# Varying a minibinder against a bacterial hemerythrin-like protein

A histidine lies amid nonpolar and acidic side chains on the helical surface of the target, a bacterial hemerythrin-like domain-containing protein. A 68-residue minibinder was modelled against this surface. All structures and changes in binding described here came from computation, not measurement.

Target sequence: MAIEWSNSLSTGLLWQDTQHKELFRRINNLLEAMNVGRGKEEVIRLFQFLDDYIVVHFEAEEQAMGKFNYPQMVSHLVEHTRFIDDISKLSAECGENMTTGLVIKVQRQVVDWLINHIGGIDKELGKFLASAESERKGKG

Starting binder: MKIRLKYLLRIIKRVINNGAIDEEALDFFIEILKKYMDGGDDDDDDDEYKEKIEEVLDRLKAKKKKLQ

Predicted starting complex, target first:
């Protein structure tokens, strides 16, 4: 099932939206590959992408949260850590025995996480950062 | 693996002195780092990272004790 990016997922921050759209694109590549019987091959590519790109995304959010002293920083970074742990577990399972059922499990868990993360705590972060940026520019 | 561990150690150091950190978050980070200690094996690089993990684990445990 292809997932659609919608403007309701926008955080209002270009750099967040750009990074979130890239994650959506990679997940849709997996969905498309599953549809044509190449899901096992593409899930490996998704893990490689997540290993590098998601840390870059989380680090960008971490730096912004620290810069503006985001009140929910601890809970937000706990969620980042939980996802990294979940992906590590899924990656290890796939390395041991890659099955079609496991490819489906990966797709569902990553999609569910991404939509909940973007639609929840990243939107709250985006609102906070936009407000914090506006207050700084008001001084100048 | 090393990139993920490096990131985890960095964010833990950022939040450990944050006044909003609570026992639940500390327990979670301790649990996560213990997995890296138990899963690390016979790689030469593991010795360097194990020292860093132990240092951060000690800090987490000390902070948890202060909250109790």
């Amino acid at each position: 099932m292809a997932i659609e990016w919608s403007n309701s997922l926008s955080t209002g921050l270009l750099w967040q939206d750009t990074q979130h759209k890239e994650l959506f694109r990679r997940i849709n590549n997996l969905l498309e590959a599953m549809n044509v019987g190449r899901g096992k091959e593409e899930v490996i590519r998704l893990f490689q992408f997540l290993d590098d790109y998601i840390v870059v995304h989380f680090e960008a959010e971490e730096q912004a949260m620290g810069k503006f002293n985001y009140p929910q920083m601890v809970s937000h970074l706990v969620e980042h850590t939980r996802f990294i742990d979940d992906i590590s577990k899924l990656s290890a399972e796939c390395g041991e025995n890659m099955t079609t059922g496991l490819v489906i499990k990966v797709q569902r868990q990553v999609v569910d996480w991404l939509i909940n993360h973007i639609g929840g705590i990243d939107k709250e972060l985006g609102k906070f950062l936009a407000s914090a940026e506006s207050e700084r520019k008001g001084k100048g | 693996m090393k990139i993920r561990l490096k990131y985890l150690l960095r964010i833990i150091k950022r939040v450990i002195n944050n006044g909003a950190i609570d026992e639940e978050a500390l327990d979670f980070f301790i649990e996560i780092l213990k997995k890296y200690m138990d899963g690390g094996d016979d790689d030469d690089d593991d010795d360097e990272y194990k020292e860093k993990i132990e240092e951060v684990l000690d800090r987490l445990k000390a902070k948890k004790k202060k909250l109790q």

Each variant was built on the running best, initially the starting binder, and compared with it. Substituted residues always belong to the binder.

## Lysine in place of Arg14, methionine in place of Phe28

This variant was predicted to bind less strongly than the running best. In the first helix, Lys14 preserved arginine's salt bridge to target Glu62. In the second, Met28 still touched target Thr81 and Arg82 but lost Val78, as did the neighbouring Phe29. Looser packing there may explain the decline.

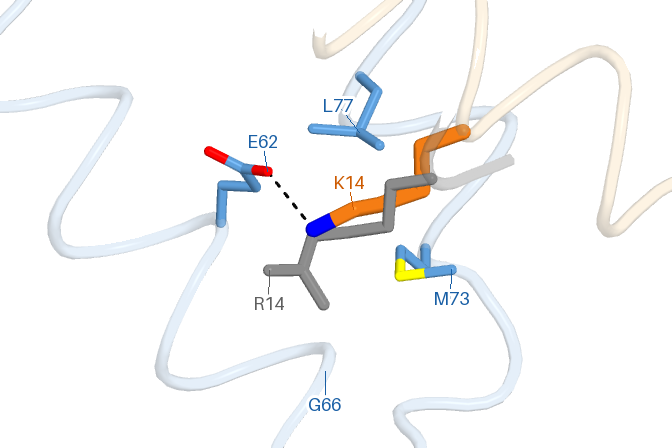
Lysine in place of Arg14 near target Glu62 and Met73, with the old side chain gray, the new one orange and target residues blue. Dashes in these pictures mark polar contacts in a single prediction; the discussion ignores those that don't recur across predictions.

## Glycine in place of Ala20, alanine in place of Phe28

These substitutions were a large predicted loss for binding. Ala20, in the loop between the helices, had only grazed target Val74, whereas Phe28 had covered Val78, Thr81 and Arg82. No reliable bound arrangement emerged, so blaming the missing ring or a more flexible loop remains conjecture.

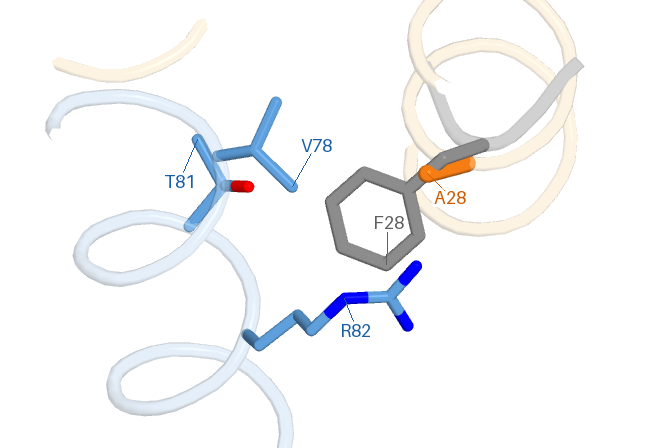
Alanine in place of Phe28, with target Val78, Thr81 and Arg82.

## Glycine in place of Asn18, glutamine in place of Phe28, arginine in place of Lys35

The modelled complex held together less tightly than that of the running best. Gly18 gave up the loop's asparagine contact with target Val74, and Gln28 traded ring packing for a hydrogen bond to target Arg82. Arg35 kept the salt bridge to target Asp85. The new bond apparently could not repay the lost packing.

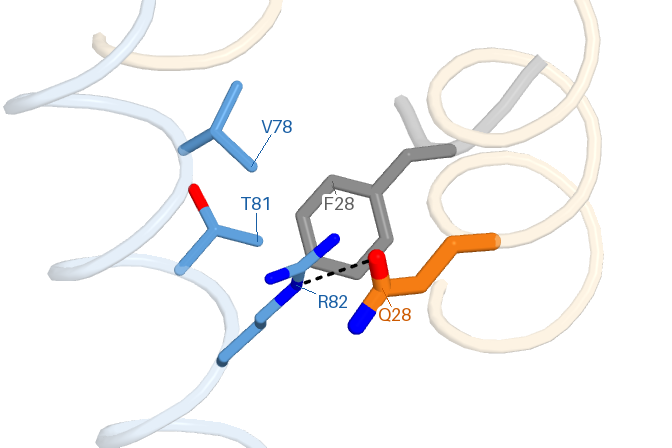
Glutamine in place of Phe28, with target Val78, Thr81 and Arg82.

## Asparagine in place of Ile3, methionine in place of Arg4, serine in place of Asp38

The binder bearing these substitutions was predicted to engage the target more tightly, and became the running best. Ile3 had simply rested on target Val55; Asn3 also hydrogen-bonded to Asp52. Met4 surrendered arginine's salt bridge to target Asp51 and hydrogen bond to Ser88, but extended its packing beyond Ile84 to Leu50, Val55 and Ile87. The backbone at positions 3 and 4 now hydrogen-bonded to Asp51, while position 38 stayed off the interface.

The first turn of a helix has free amide groups that suit a carboxylate, and methionine suits a nonpolar patch. Both effects plausibly helped, though no substitution was tested alone.

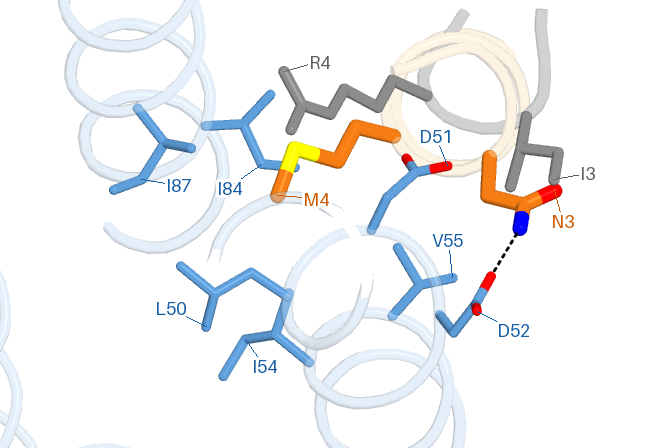
Methionine in place of Arg4 and asparagine in place of Ile3, with target residues including Leu50, Asp51, Asp52 and Ile87.

## Valine in place of Leu26, histidine in place of Phe28

Predicted binding was stronger for this variant, which became the running best, carrying the substitutions at 3, 4 and 38 with it. Position 26 made no lasting target contact before or after. His28 let go of target Val78 but still lay against Arg82 and hydrogen-bonded to Thr81. A compact ring able to do both may suit this polar spot, although Val26 could have contributed indirectly.

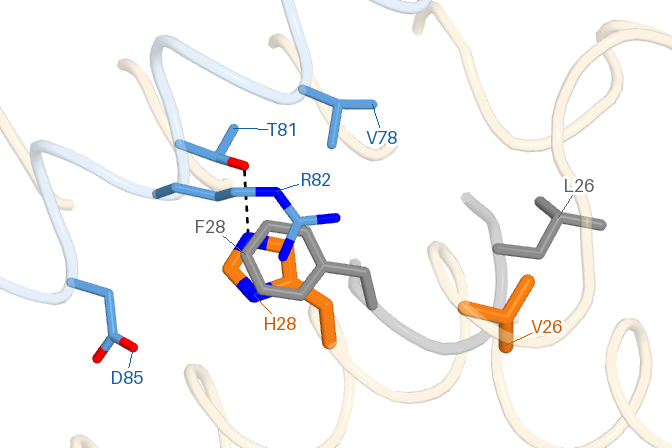
Histidine in place of Phe28 and valine in place of Leu26, with target Val78, Thr81, Arg82 and Asp85.

## Valine in place of Leu8, valine in place of Ile11, histidine in place of Lys35

Together these were roughly neutral for predicted binding, and were not kept. Val8 retained target Thr81 and added Ile84, while Val11 held Leu77 and Thr81 but lost Glu62. His35 exchanged the salt bridge to target Asp85 for contact with Lys89. Either each change was tolerated or their effects cancelled.

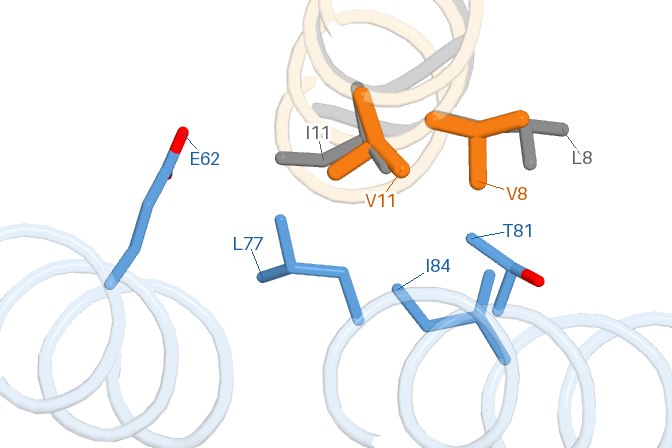
Valine in place of both Ile11 and Leu8, with target Glu62, Leu77, Thr81 and Ile84.

## Alanine in place of Tyr7, aspartate in place of Ile21

The complex was computed to be weaker than that of the running best. Tyr7 had spread across target Val55, Phe58, Glu59, His80 and Ile84, hydrogen-bonding to the histidine; alanine reached only Val55. In the loop, Asp21 lost isoleucine's contact with target Val74. Both substitutions removed nonpolar packing, a likely cause.

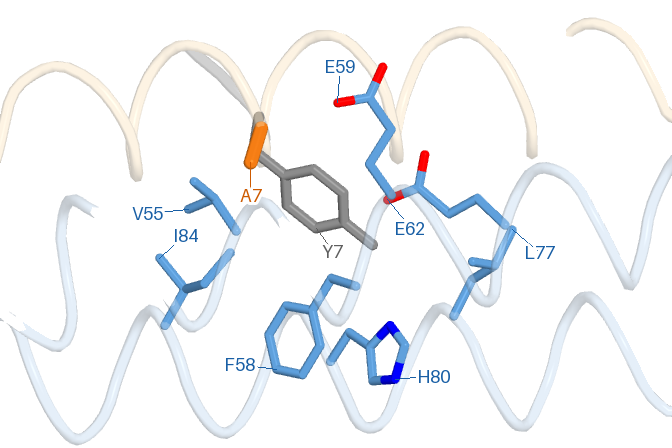
Alanine in place of Tyr7, with target residues including Val55, Phe58, His80 and Ile84.

## Tyrosine in place of His28, glutamate in place of Lys35

This binder was expected to engage the target less tightly than the running best did. Tyr28 stayed against target Arg82, but its hydrogen bond went to Asp85 instead of Thr81. Glu35 put a negative charge beside that same aspartate, probably turning lysine's attraction into repulsion.

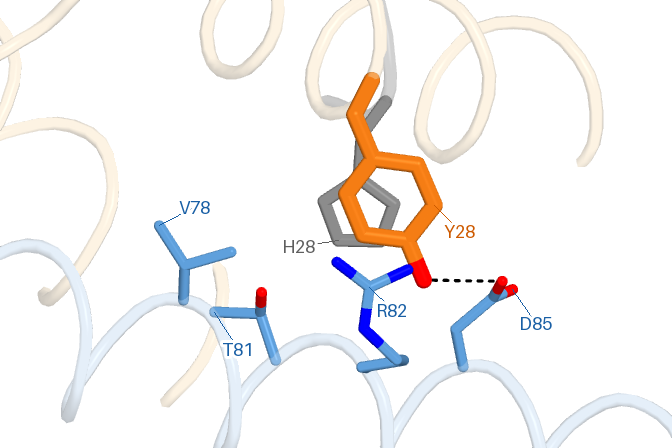
Tyrosine in place of His28, with target Thr81, Arg82 and Asp85.

## Arginine in place of Asn3, lysine in place of Met4, lysine in place of Arg10

The variant bound far less strongly in the prediction. Arg3 lost the hydrogen bonds to target Asp51 and Asp52. Lys4 formed a salt bridge with Asp51 but abandoned Leu50, Ile84 and Ile87, and the backbone bonds to Asp51 disappeared. Lys10 paired with target Glu62 but no longer with Glu59. Charge pairing seems a poor replacement for a closely seated helix end.

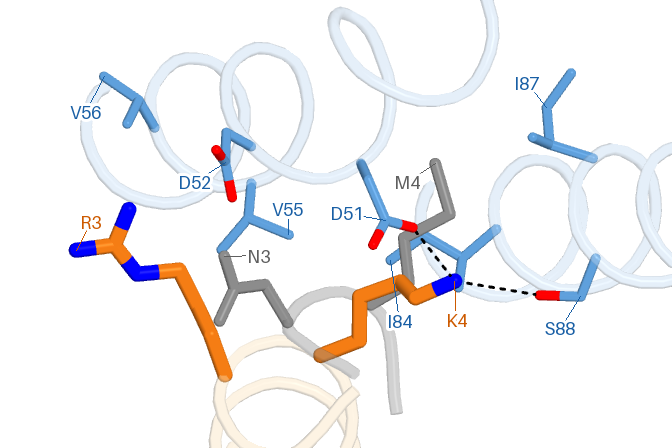
Lysine in place of Met4 and arginine in place of Asn3, with target residues including Asp51, Asp52, Ile84 and Ile87.

## Threonine in place of Leu8, asparagine in place of Arg10, tyrosine in place of His28

These substitutions cost predicted binding. Thr8 only brushed target Thr81, where leucine had packed, and the short, neutral Asn10 lost the salt bridges to Glu59 and Glu62. Tyr28 again bonded to target Asp85 rather than Thr81. Any of these could have mattered.

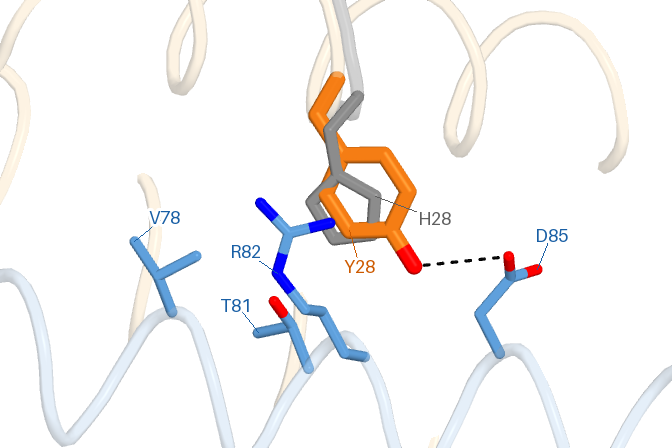
Tyrosine in place of His28, with target Val78, Thr81, Arg82 and Asp85.

## Alanine in place of Met4, tryptophan in place of Tyr7, tyrosine in place of Phe29

The predicted complex was less tight than that of the running best. Ala4 kept the backbone bond to target Asp51 but lost Leu50 and Ile87. Trp7 covered tyrosine's patch without hydrogen-bonding to target His80. Tyr29 gained a hydrogen bond to target Thr81 while His28 lost its own. Larger rings apparently did not make up for these losses.

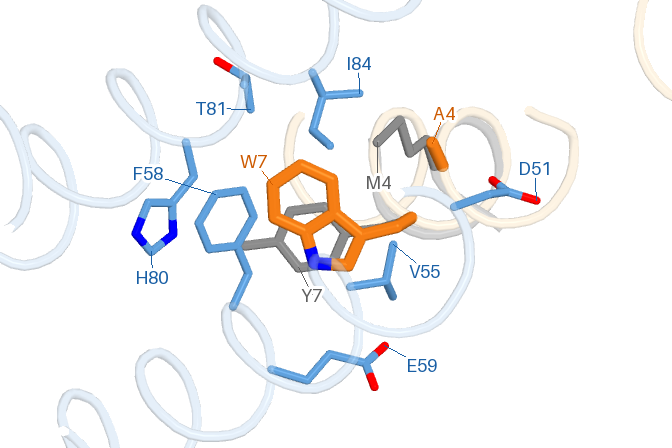
Tryptophan in place of Tyr7 and alanine in place of Met4, with target residues including Asp51, Phe58, His80 and Ile84.

## Leucine in place of Arg14, glutamate in place of Ala25, arginine in place of Tyr36

This binder was modelled as engaging the target less tightly. Leu14 could not form arginine's salt bridge to target Glu62 and also lost Met73, the likeliest sources of the decline. Glu25 merely skimmed target Val78, and Arg36 preserved tyrosine's hydrogen bond to Ser88.

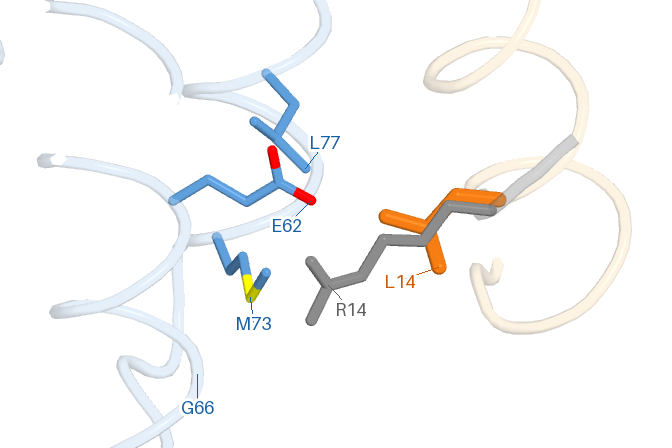
Leucine in place of Arg14, with target Glu62, Met73 and Leu77.

## Tyrosine in place of Leu8, lysine in place of Arg10, aspartate in place of Ala20

Predicted binding fell far below that of the running best. Yet Tyr8 added contact with target Ile84 and a hydrogen bond to the Asp85 backbone, and Lys10 maintained the salt bridges. Asp20 loosened contact with target Val74, and Lys2 and Asn3 lost their backbone bonds to target Asp51. The bulky tyrosine may have displaced the helix, but the contacts do not fully explain so large a drop.

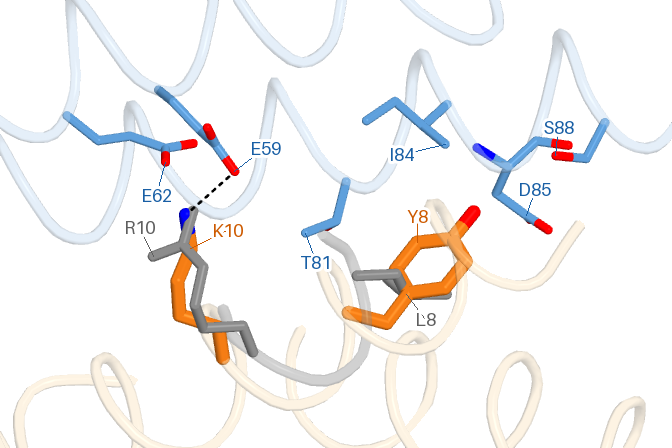
Tyrosine in place of Leu8 and lysine in place of Arg10, with target residues including Glu59, Glu62, Ile84 and Asp85.

## Threonine in place of Ile11, tyrosine in place of Ile21, tryptophan in place of Phe29

This combination was a heavy loss for computed binding. Thr11 hydrogen-bonded to target Glu62 but lost Thr81, and Arg10 lost its salt bridge to Glu62. Tyr21 left target Val74, while Trp29 added a hydrogen bond to Thr81. New polar bonds seemingly could not offset the lost isoleucine packing.

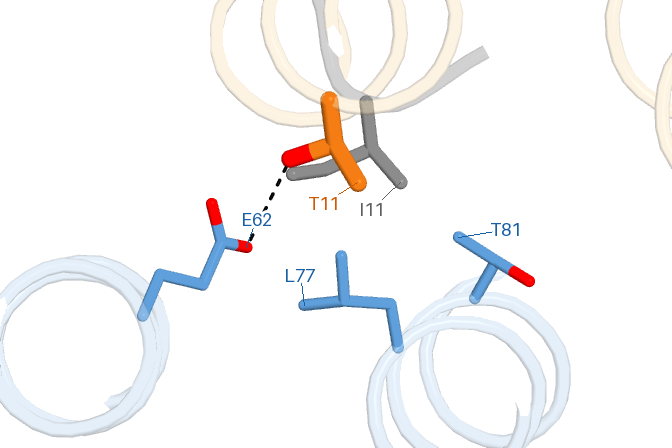
Threonine in place of Ile11, with target Glu62, Leu77 and Thr81.

## Glutamine in place of Tyr7, methionine in place of Leu8, aspartate in place of Glu24

The complex was predicted to be looser than that of the running best. Gln7 hydrogen-bonded to target Glu62 but forfeited Phe58, Glu59 and His80, again suggesting that tyrosine's ring mattered. Met8 added target Ile84, and Asp24 lost only a marginal contact with Arg82.

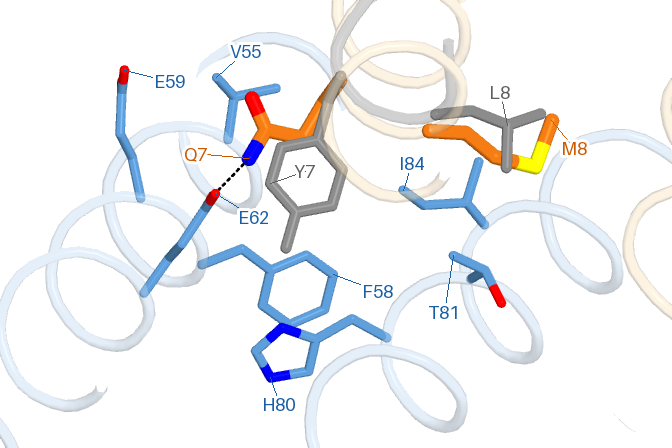
Glutamine in place of Tyr7 and methionine in place of Leu8, with target residues including Phe58, Glu62, His80 and Ile84.

## Arginine in place of Ile21, proline in place of Glu24, aspartate in place of Tyr36

This binder was expected to engage the target far less tightly. Arg21 lost target Val74, as did Val15, and Asp36 lost the hydrogen bond to target Ser88. Pro24 made no lasting target contact, though its rigid backbone may have disturbed the second helix.

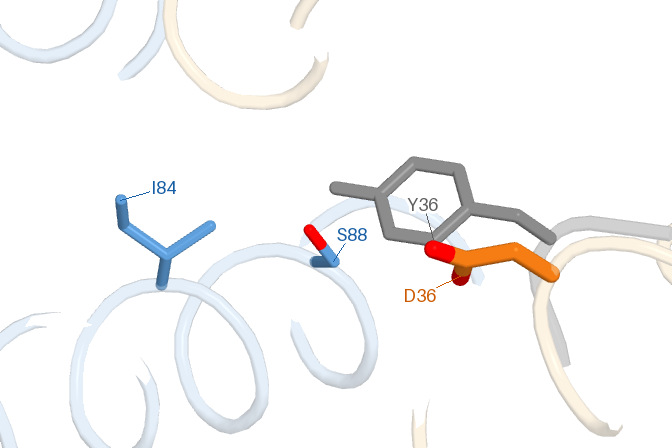
Aspartate in place of Tyr36, with target Ile84 and Ser88.

## What this target wants

The best design carried Asn3, Met4, Val26, His28 and Ser38. It had a confidently modelled interface and was predicted to bind far better than the starting binder.

Final binder: MKNMLKYLLRIIKRVINNGAIDEEAVDHFIEILKKYMSGGDDDDDDDEYKEKIEEVLDRLKAKKKKLQ

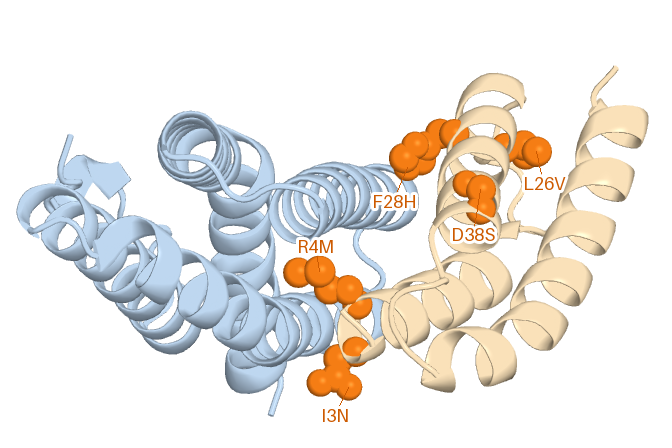
The final complex, with the target pale blue, the binder pale orange and side chains that differ from the start as orange spheres.

Because substitutions came in groups, preferences at single positions are inferences. The predictions favor a first helix whose opening backbone meets target Asp51, with Asn3 bonding to Asp52 and Met4 against Leu50, Ile84 and Ile87. They favor Tyr7 against target Phe58 and His80, modest aliphatic side chains at 8 and 11, and positive charges at 10 and 14 facing target Glu59 and Glu62. Beyond that helix, they favor Ile21 on target Val74, a compact polar ring at 28 beside Thr81 and Arg82, and a hydrogen-bonding side chain at 36 that reaches Ser88.

They disfavor long basic side chains at 3 and 4, bulk at 8, polar replacements for Ile11 or Ile21, and negative charge facing target Asp85. Extra hydrogen bonds or salt bridges seldom improved predicted binding when packing was sacrificed to make them.